# Editing a minibinder against a phosphomevalonate dehydratase small subunit-like protein

The target was a bacterial phosphomevalonate dehydratase small subunit-like domain-containing protein.

Target sequence: MSTTTPTTRQDAGQAPGAHETRTFLLHGRRVVGGRAEGEALVTRDRISGWGGIDPRTGTVIETRHELRGVSFAGKVLVFPGAKGSSGWSSQFHIARLAGAAPVAMLFNEMTTKMALGAVVTHAPALTDFDRDPLSLIRTGDWVVVDADRGVVEVTRRVAPLP

Starting binder: MIEFSKEEIDIILKALEEYLDSDDDEDTLYEFVVSALLIMKDFGFNPKIKAKGLREDFKKQLKKFKKFLKKKK

Every structure and binding outcome described here was computed rather than measured.

## E31Q

Binder E31, in helix 2, packed against target W50 and hydrogen-bonded to target S85. Changing it to glutamine was predicted to make little difference, and the starting design stayed. Q31 kept both interactions, which suggests that neither needed the negative charge.

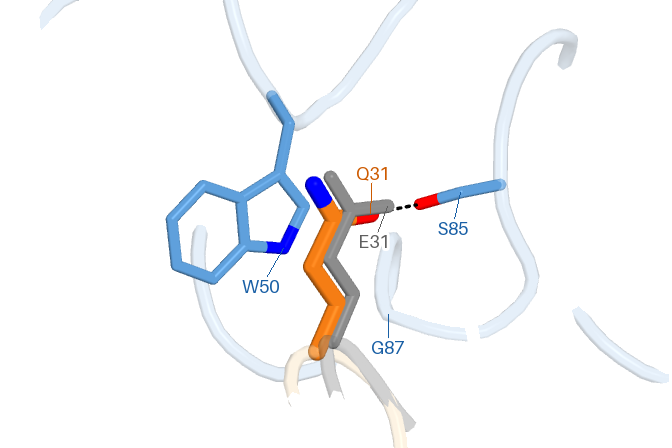
Binder edit E31Q near target W50, S85 and G87, with the old side chain gray, the new one orange and the target blue. The close-ups each come from a single predicted structure, whose polar contacts are dashed; a bond that most other predictions lack is treated as absent in the text.

## F4Y+Y19W+F32N

In the starting binder, loop residue F4 rested on target V119, Y19 in helix 1 lay against target S86, and F32 in helix 2 only grazed target S86 and G87. Together these edits were predicted to boost binding, and the mutant became the best design so far.

Y4 kept V119 and added a hydrogen bond to target R96, W19 packed on target L116, and N32 hydrogen-bonded to S86. Binder S35 lost its bond to target S89. Pairing tryptophan with a leucine and asparagine with a serine-rich loop plausibly matched the surface better, but no edit can be credited individually.

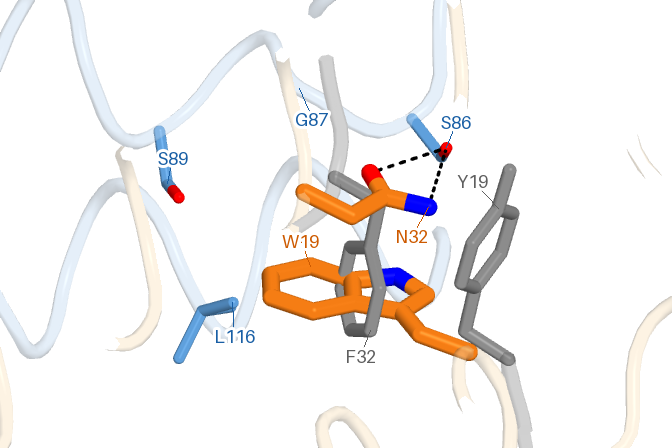
Binder edits Y19W and F32N with target S86, G87, S89 and L116.

## I39Q

Binder I39, in helix 2, packed against L116 and V120 on a target helix. Glutamine here was computed to be highly unfavorable and was dropped. No reliable pose emerged, probably because a polar amide was a poor partner for these hydrophobic side chains.

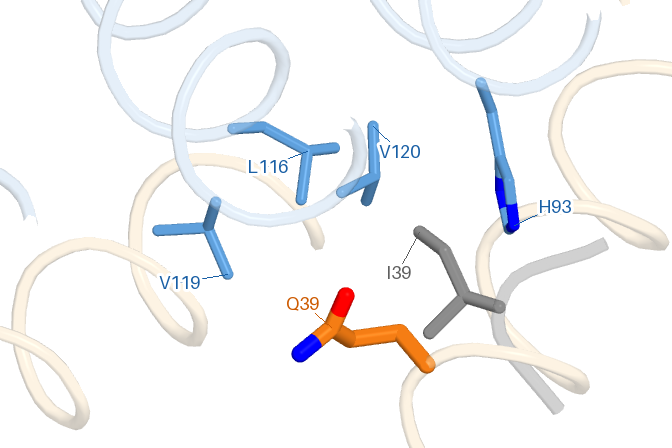
Binder edit I39Q with target H93, L116, V119 and V120.

## L38R

The neighboring binder residue, L38, sat against S90, H93 and I94 on another target helix. Arginine was expected to hurt binding badly, so leucine stayed. The mutant could not be placed with confidence. A long, charged side chain may have been hard to accommodate where leucine had packed.

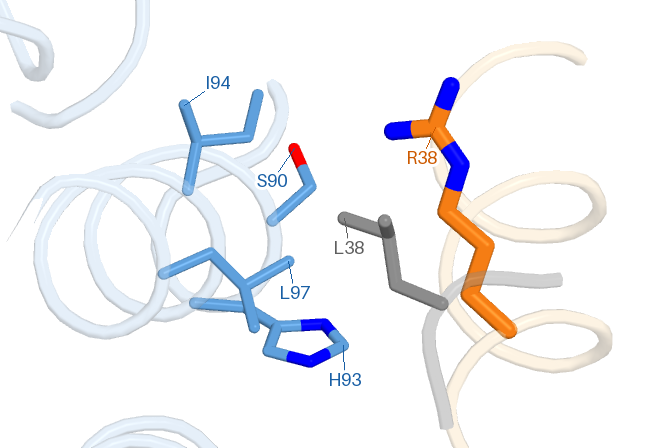
Binder edit L38R with target S90, H93, I94 and L97.

## I12L

Binder I12, in helix 1, contacted target L116 and V119. The switch to leucine was predicted to diminish binding sharply and was not kept. Its binding mode was uncertain. Leucine is similarly hydrophobic but branches farther from the backbone, so shape may have mattered, either at the interface or within the binder.

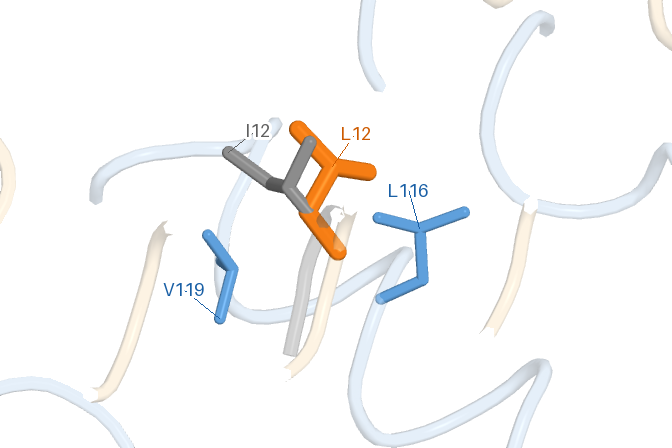
Binder edit I12L, overlaid on the earlier design's pose, with target L116 and V119.

## A15P

A turn farther along helix 1, binder A15 touched target L116. Proline was computed to be very unfavorable and was discarded. There was no dependable model of the complex. Proline lacks the backbone hydrogen that a helix needs for bonding, and it likely distorted this stretch.

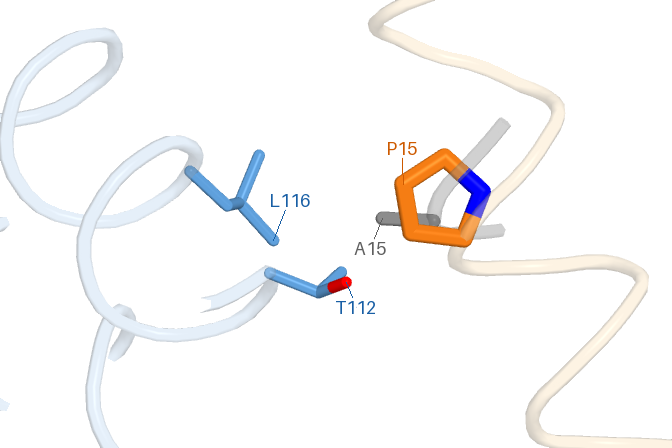
Binder edit A15P, overlaid on the earlier design's pose, with target T112 and L116.

## E31Q added to F4Y+Y19W+F32N

In the best design so far, binder E31 still met target W50 and bonded to target S85. This time glutamine was expected to help, and it was carried forward.

Q31 retained W50 but lost the S85 bond. Elsewhere, binder E8 gained contact with target V32 and the G33 backbone, while binder I12 left target L116. These shifts offered no clear explanation, but the edit's predicted value evidently depended on the surrounding sequence.

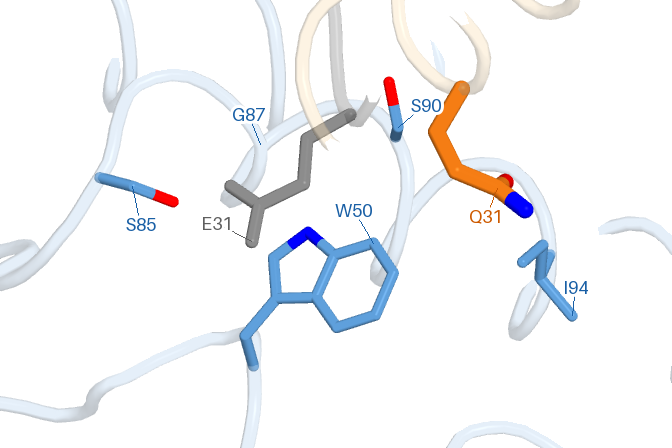
Binder edit E31Q with target W50, S85, G87, S90 and I94.

## T28H

Binder T28, in helix 2, made only glancing contact with the target's S85–G87 loop. Histidine was predicted to diminish binding, and threonine remained. Yet H28 packed on target W50 and S85 and hydrogen-bonded to S85, while binder Q31 gained a bond to target Q91. The added contacts did not explain the loss.

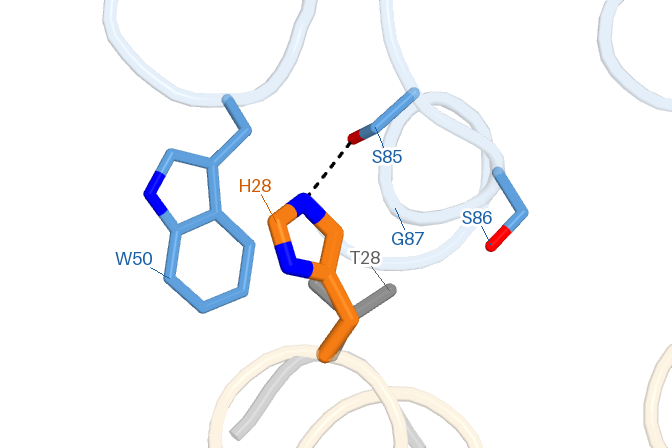
Binder edit T28H with target W50, S85, S86 and G87.

## E8W

Binder E8, in helix 1, packed on target V32 and V119 and hydrogen-bonded to the target's G33 backbone. Tryptophan was expected to hurt severely and was set aside. The prediction gave no trustworthy pose, perhaps because the rigid ring could not fit where a flexible glutamate had.

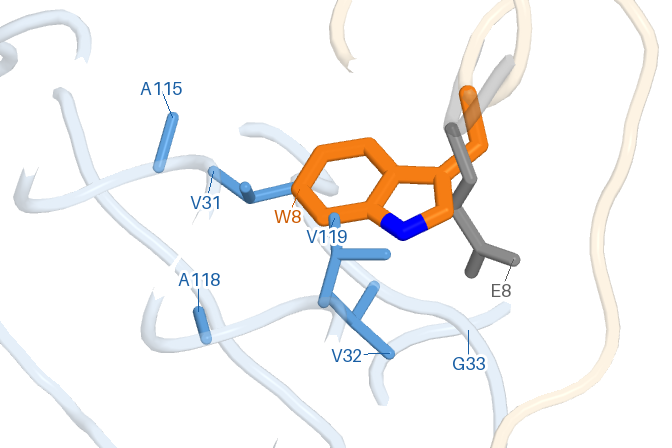
Binder edit E8W, overlaid on the earlier design's pose, with target V31, V32, G33, A115, A118 and V119.

## T28P+N32H+D42E

These edits all lay in binder helix 2. T28 skimmed the target's S85–G87 loop, N32 hydrogen-bonded to target S86 and S90, and D42 just reached target H122. The combination was computed to be unfavorable and was not adopted.

P28 scarcely touched S85, and H32 packed on S86 without the former hydrogen bonds. E42 gained a hydrogen bond to target H93 and a salt bridge to target R96, while binder Y4 and E8 lost hydrogen bonds. Helix strain from proline or the lost bonds may have outweighed the gains, though the edits were not separated.

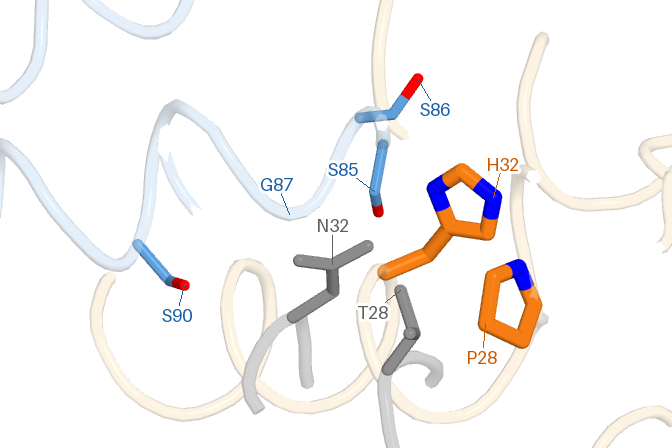
Binder edits N32H and T28P with target S85, S86, G87 and S90.

## K66M

Binder K66, in helix 3, had no consistent contact with the target. Methionine was predicted to boost binding, making this mutant the best design so far.

M66 also stayed off the interface. Binder I2 gained packing on target R96, I12 returned to target L116, and Q31 recovered its bond to target S85. Binder Y4 lost a bond to target H122, and E8 left target V32 and G33. Any benefit was presumably indirect, perhaps through packing among the binder's helices.

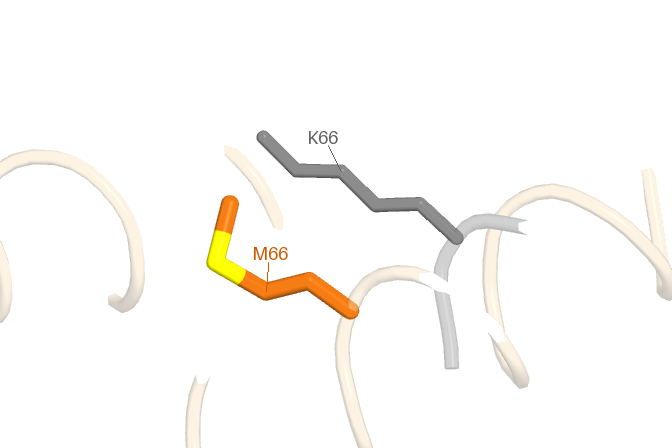
Binder edit K66M, with no target residue close enough to draw.

## I2V

Binder I2, in the N-terminal loop, lay against target R96 and H122. Valine was computed to be roughly neutral, so isoleucine stayed. The shorter V2 kept only H122, while binder Y4 bonded to H122 and I11 reached target L116. The packing on R96 appeared dispensable or easily offset.

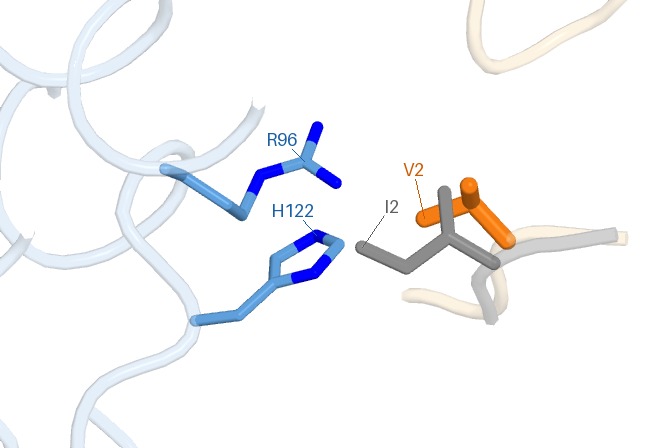
Binder edit I2V with target R96 and H122.

## N32E

Binder N32 hydrogen-bonded to target S86 and the G87 backbone. Glutamate was expected neither to help nor to hurt appreciably, and N32 was retained. E32 kept the S86 bond but not G87, and binder S35 gained a bond to the target's S90 backbone. This polar patch seemed to accept alternative bonding arrangements.

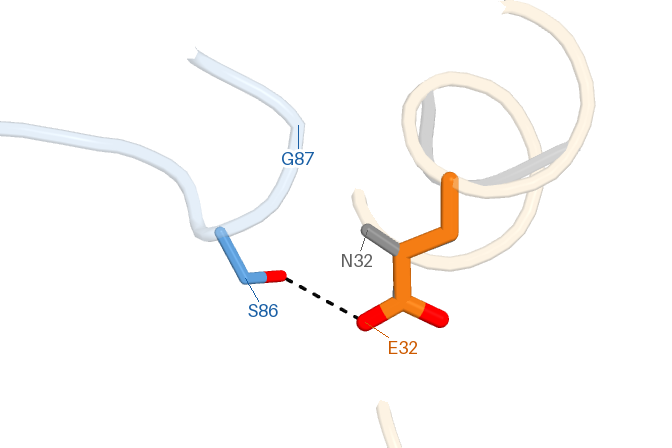
Binder edit N32E with target S86 and G87.

## I11Q+L38N+D42T

Binder I11, in helix 1, packed on target A115 and V119, and L38 on target S90, H93 and I94. Binder D42 now hydrogen-bonded to H93 and formed a salt bridge with target R96. The mutant was predicted to diminish binding greatly and was rejected. It had no convincing pose. Making both hydrophobic side chains polar and removing the charge that paired with R96 could each have contributed.

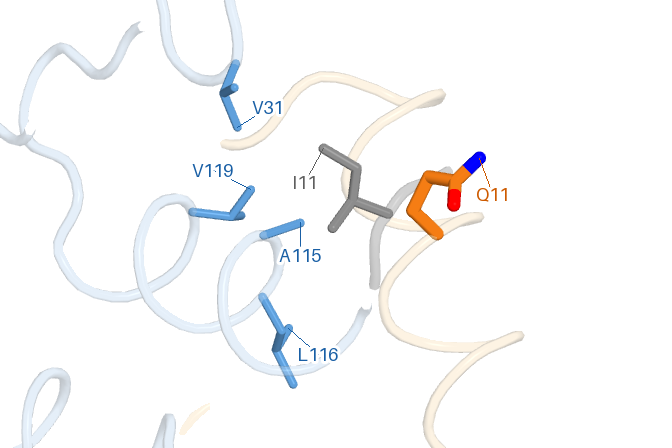
Binder edit I11Q, overlaid on the earlier design's pose, with target V31, A115, L116 and V119.

## I2V+E17K+I39L

Binder I2 touched target R96 and H122, E17 in helix 1 had no lasting target contact, and I39 packed on target L116 and V120. Predicted binding was essentially unchanged, and none of the edits was kept.

V2 again held only H122, K17 stayed clear of the target, and L39 preserved the packing on L116 and V120. Set beside I39Q, this suggested that position 39 needed hydrophobicity more than an exact shape.

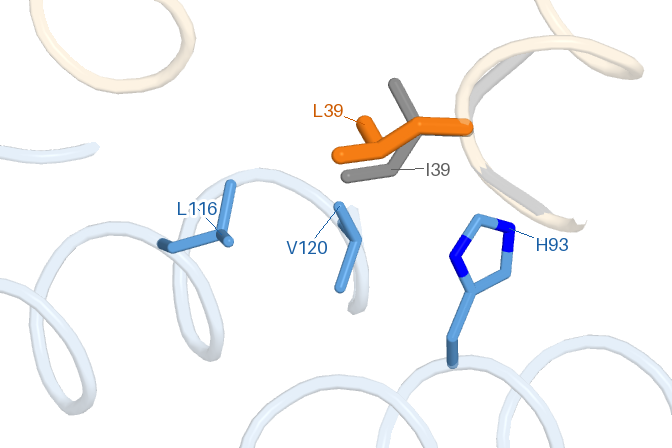
Binder edit I39L with target H93, L116 and V120.

## E8D+S35N+L38I

Binder E8 rested on target V119, S35 in helix 2 bonded to the target's G87 backbone, and L38 met target S90, H93 and I94. This set was computed to be strongly unfavorable and was not carried forward.

D8 and I38 kept their partners. N35 bonded to target S89 and the S86 and S90 backbones, while binder N32 lost its G87 bond. The contacts did not account for so large a drop. All the new residues favor helices less than those they replaced, which may have played a part.

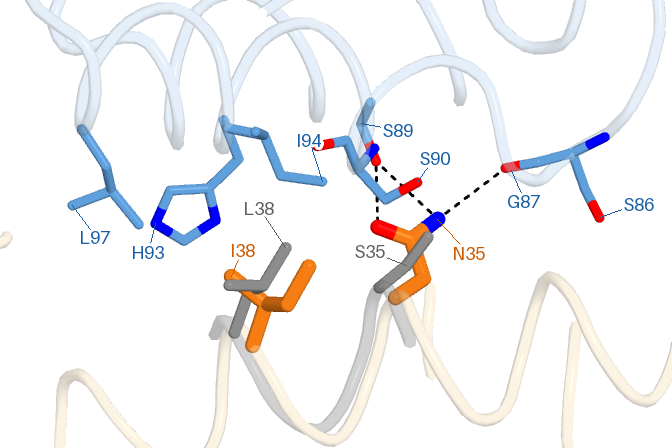
Binder edits S35N and L38I with target S86, G87, S89, S90, H93, I94 and L97.

## D10R

Binder D10, in helix 1, made no persistent target contact. Reversing its charge was expected to hurt substantially, so aspartate stayed. R10 did not engage the target either, but binder V34 lost target W50, and S35 traded the target's G87 backbone for S89. The cause was unclear, though the binder's own charge balance may have been disturbed.

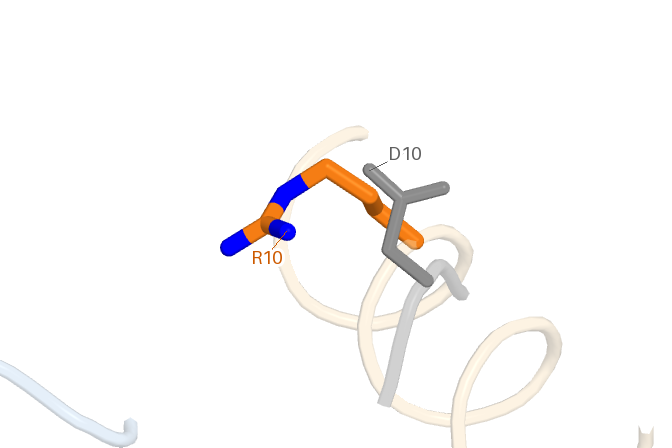
Binder edit D10R, with no target residue close enough to draw.

## The final design and what the target wants

The best design overall carried F4Y+Y19W+E31Q+F32N+K66M. It was predicted to bind far better than the starting design, with a confidently modelled interface.

Final binder: MIEYSKEEIDIILKALEEWLDSDDDEDTLYQNVVSALLIMKDFGFNPKIKAKGLREDFKKQLKKFMKFLKKKK

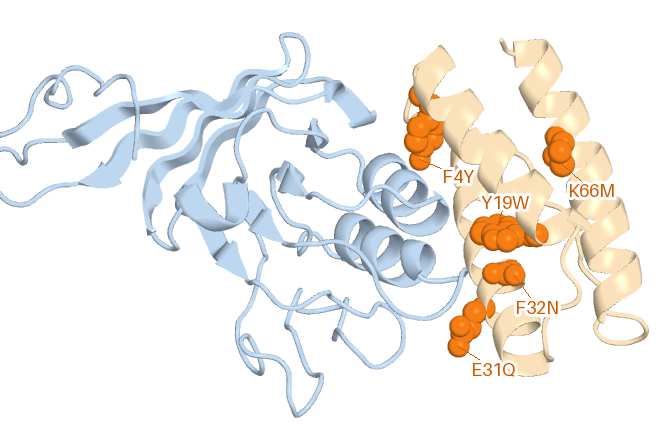
The final complex, with the target pale blue, the binder pale orange and side chains that differ from the start as orange spheres.

The predictions favored hydrophobic coverage of target A115, L116, V119 and V120, supplied by binder Y4, I11, I12, A15, W19 and I39. Position 12 preferred isoleucine to leucine, whereas position 39 appeared to accept either. Against target S90, H93 and I94, every mutant that replaced binder L38 fared much worse, although only arginine was tested alone.

Around this core, the favored design used polar side chains: binder Q31, N32 and S35 along the target's S85–G87 loop, E18 at target T112, and acidic D42 at target H93 and R96. Binder Q31 and V34 covered target W50. Positions 2 and 32 tolerated valine and glutamate, respectively.

The predictions argued against glutamine at binder position 39, arginine at 38, proline at 15, tryptophan at 8 and histidine at 28. Extra contacts did not reliably improve predicted binding, and residues off the interface mattered too: methionine was favored at position 66, while arginine was strongly disfavored at position 10.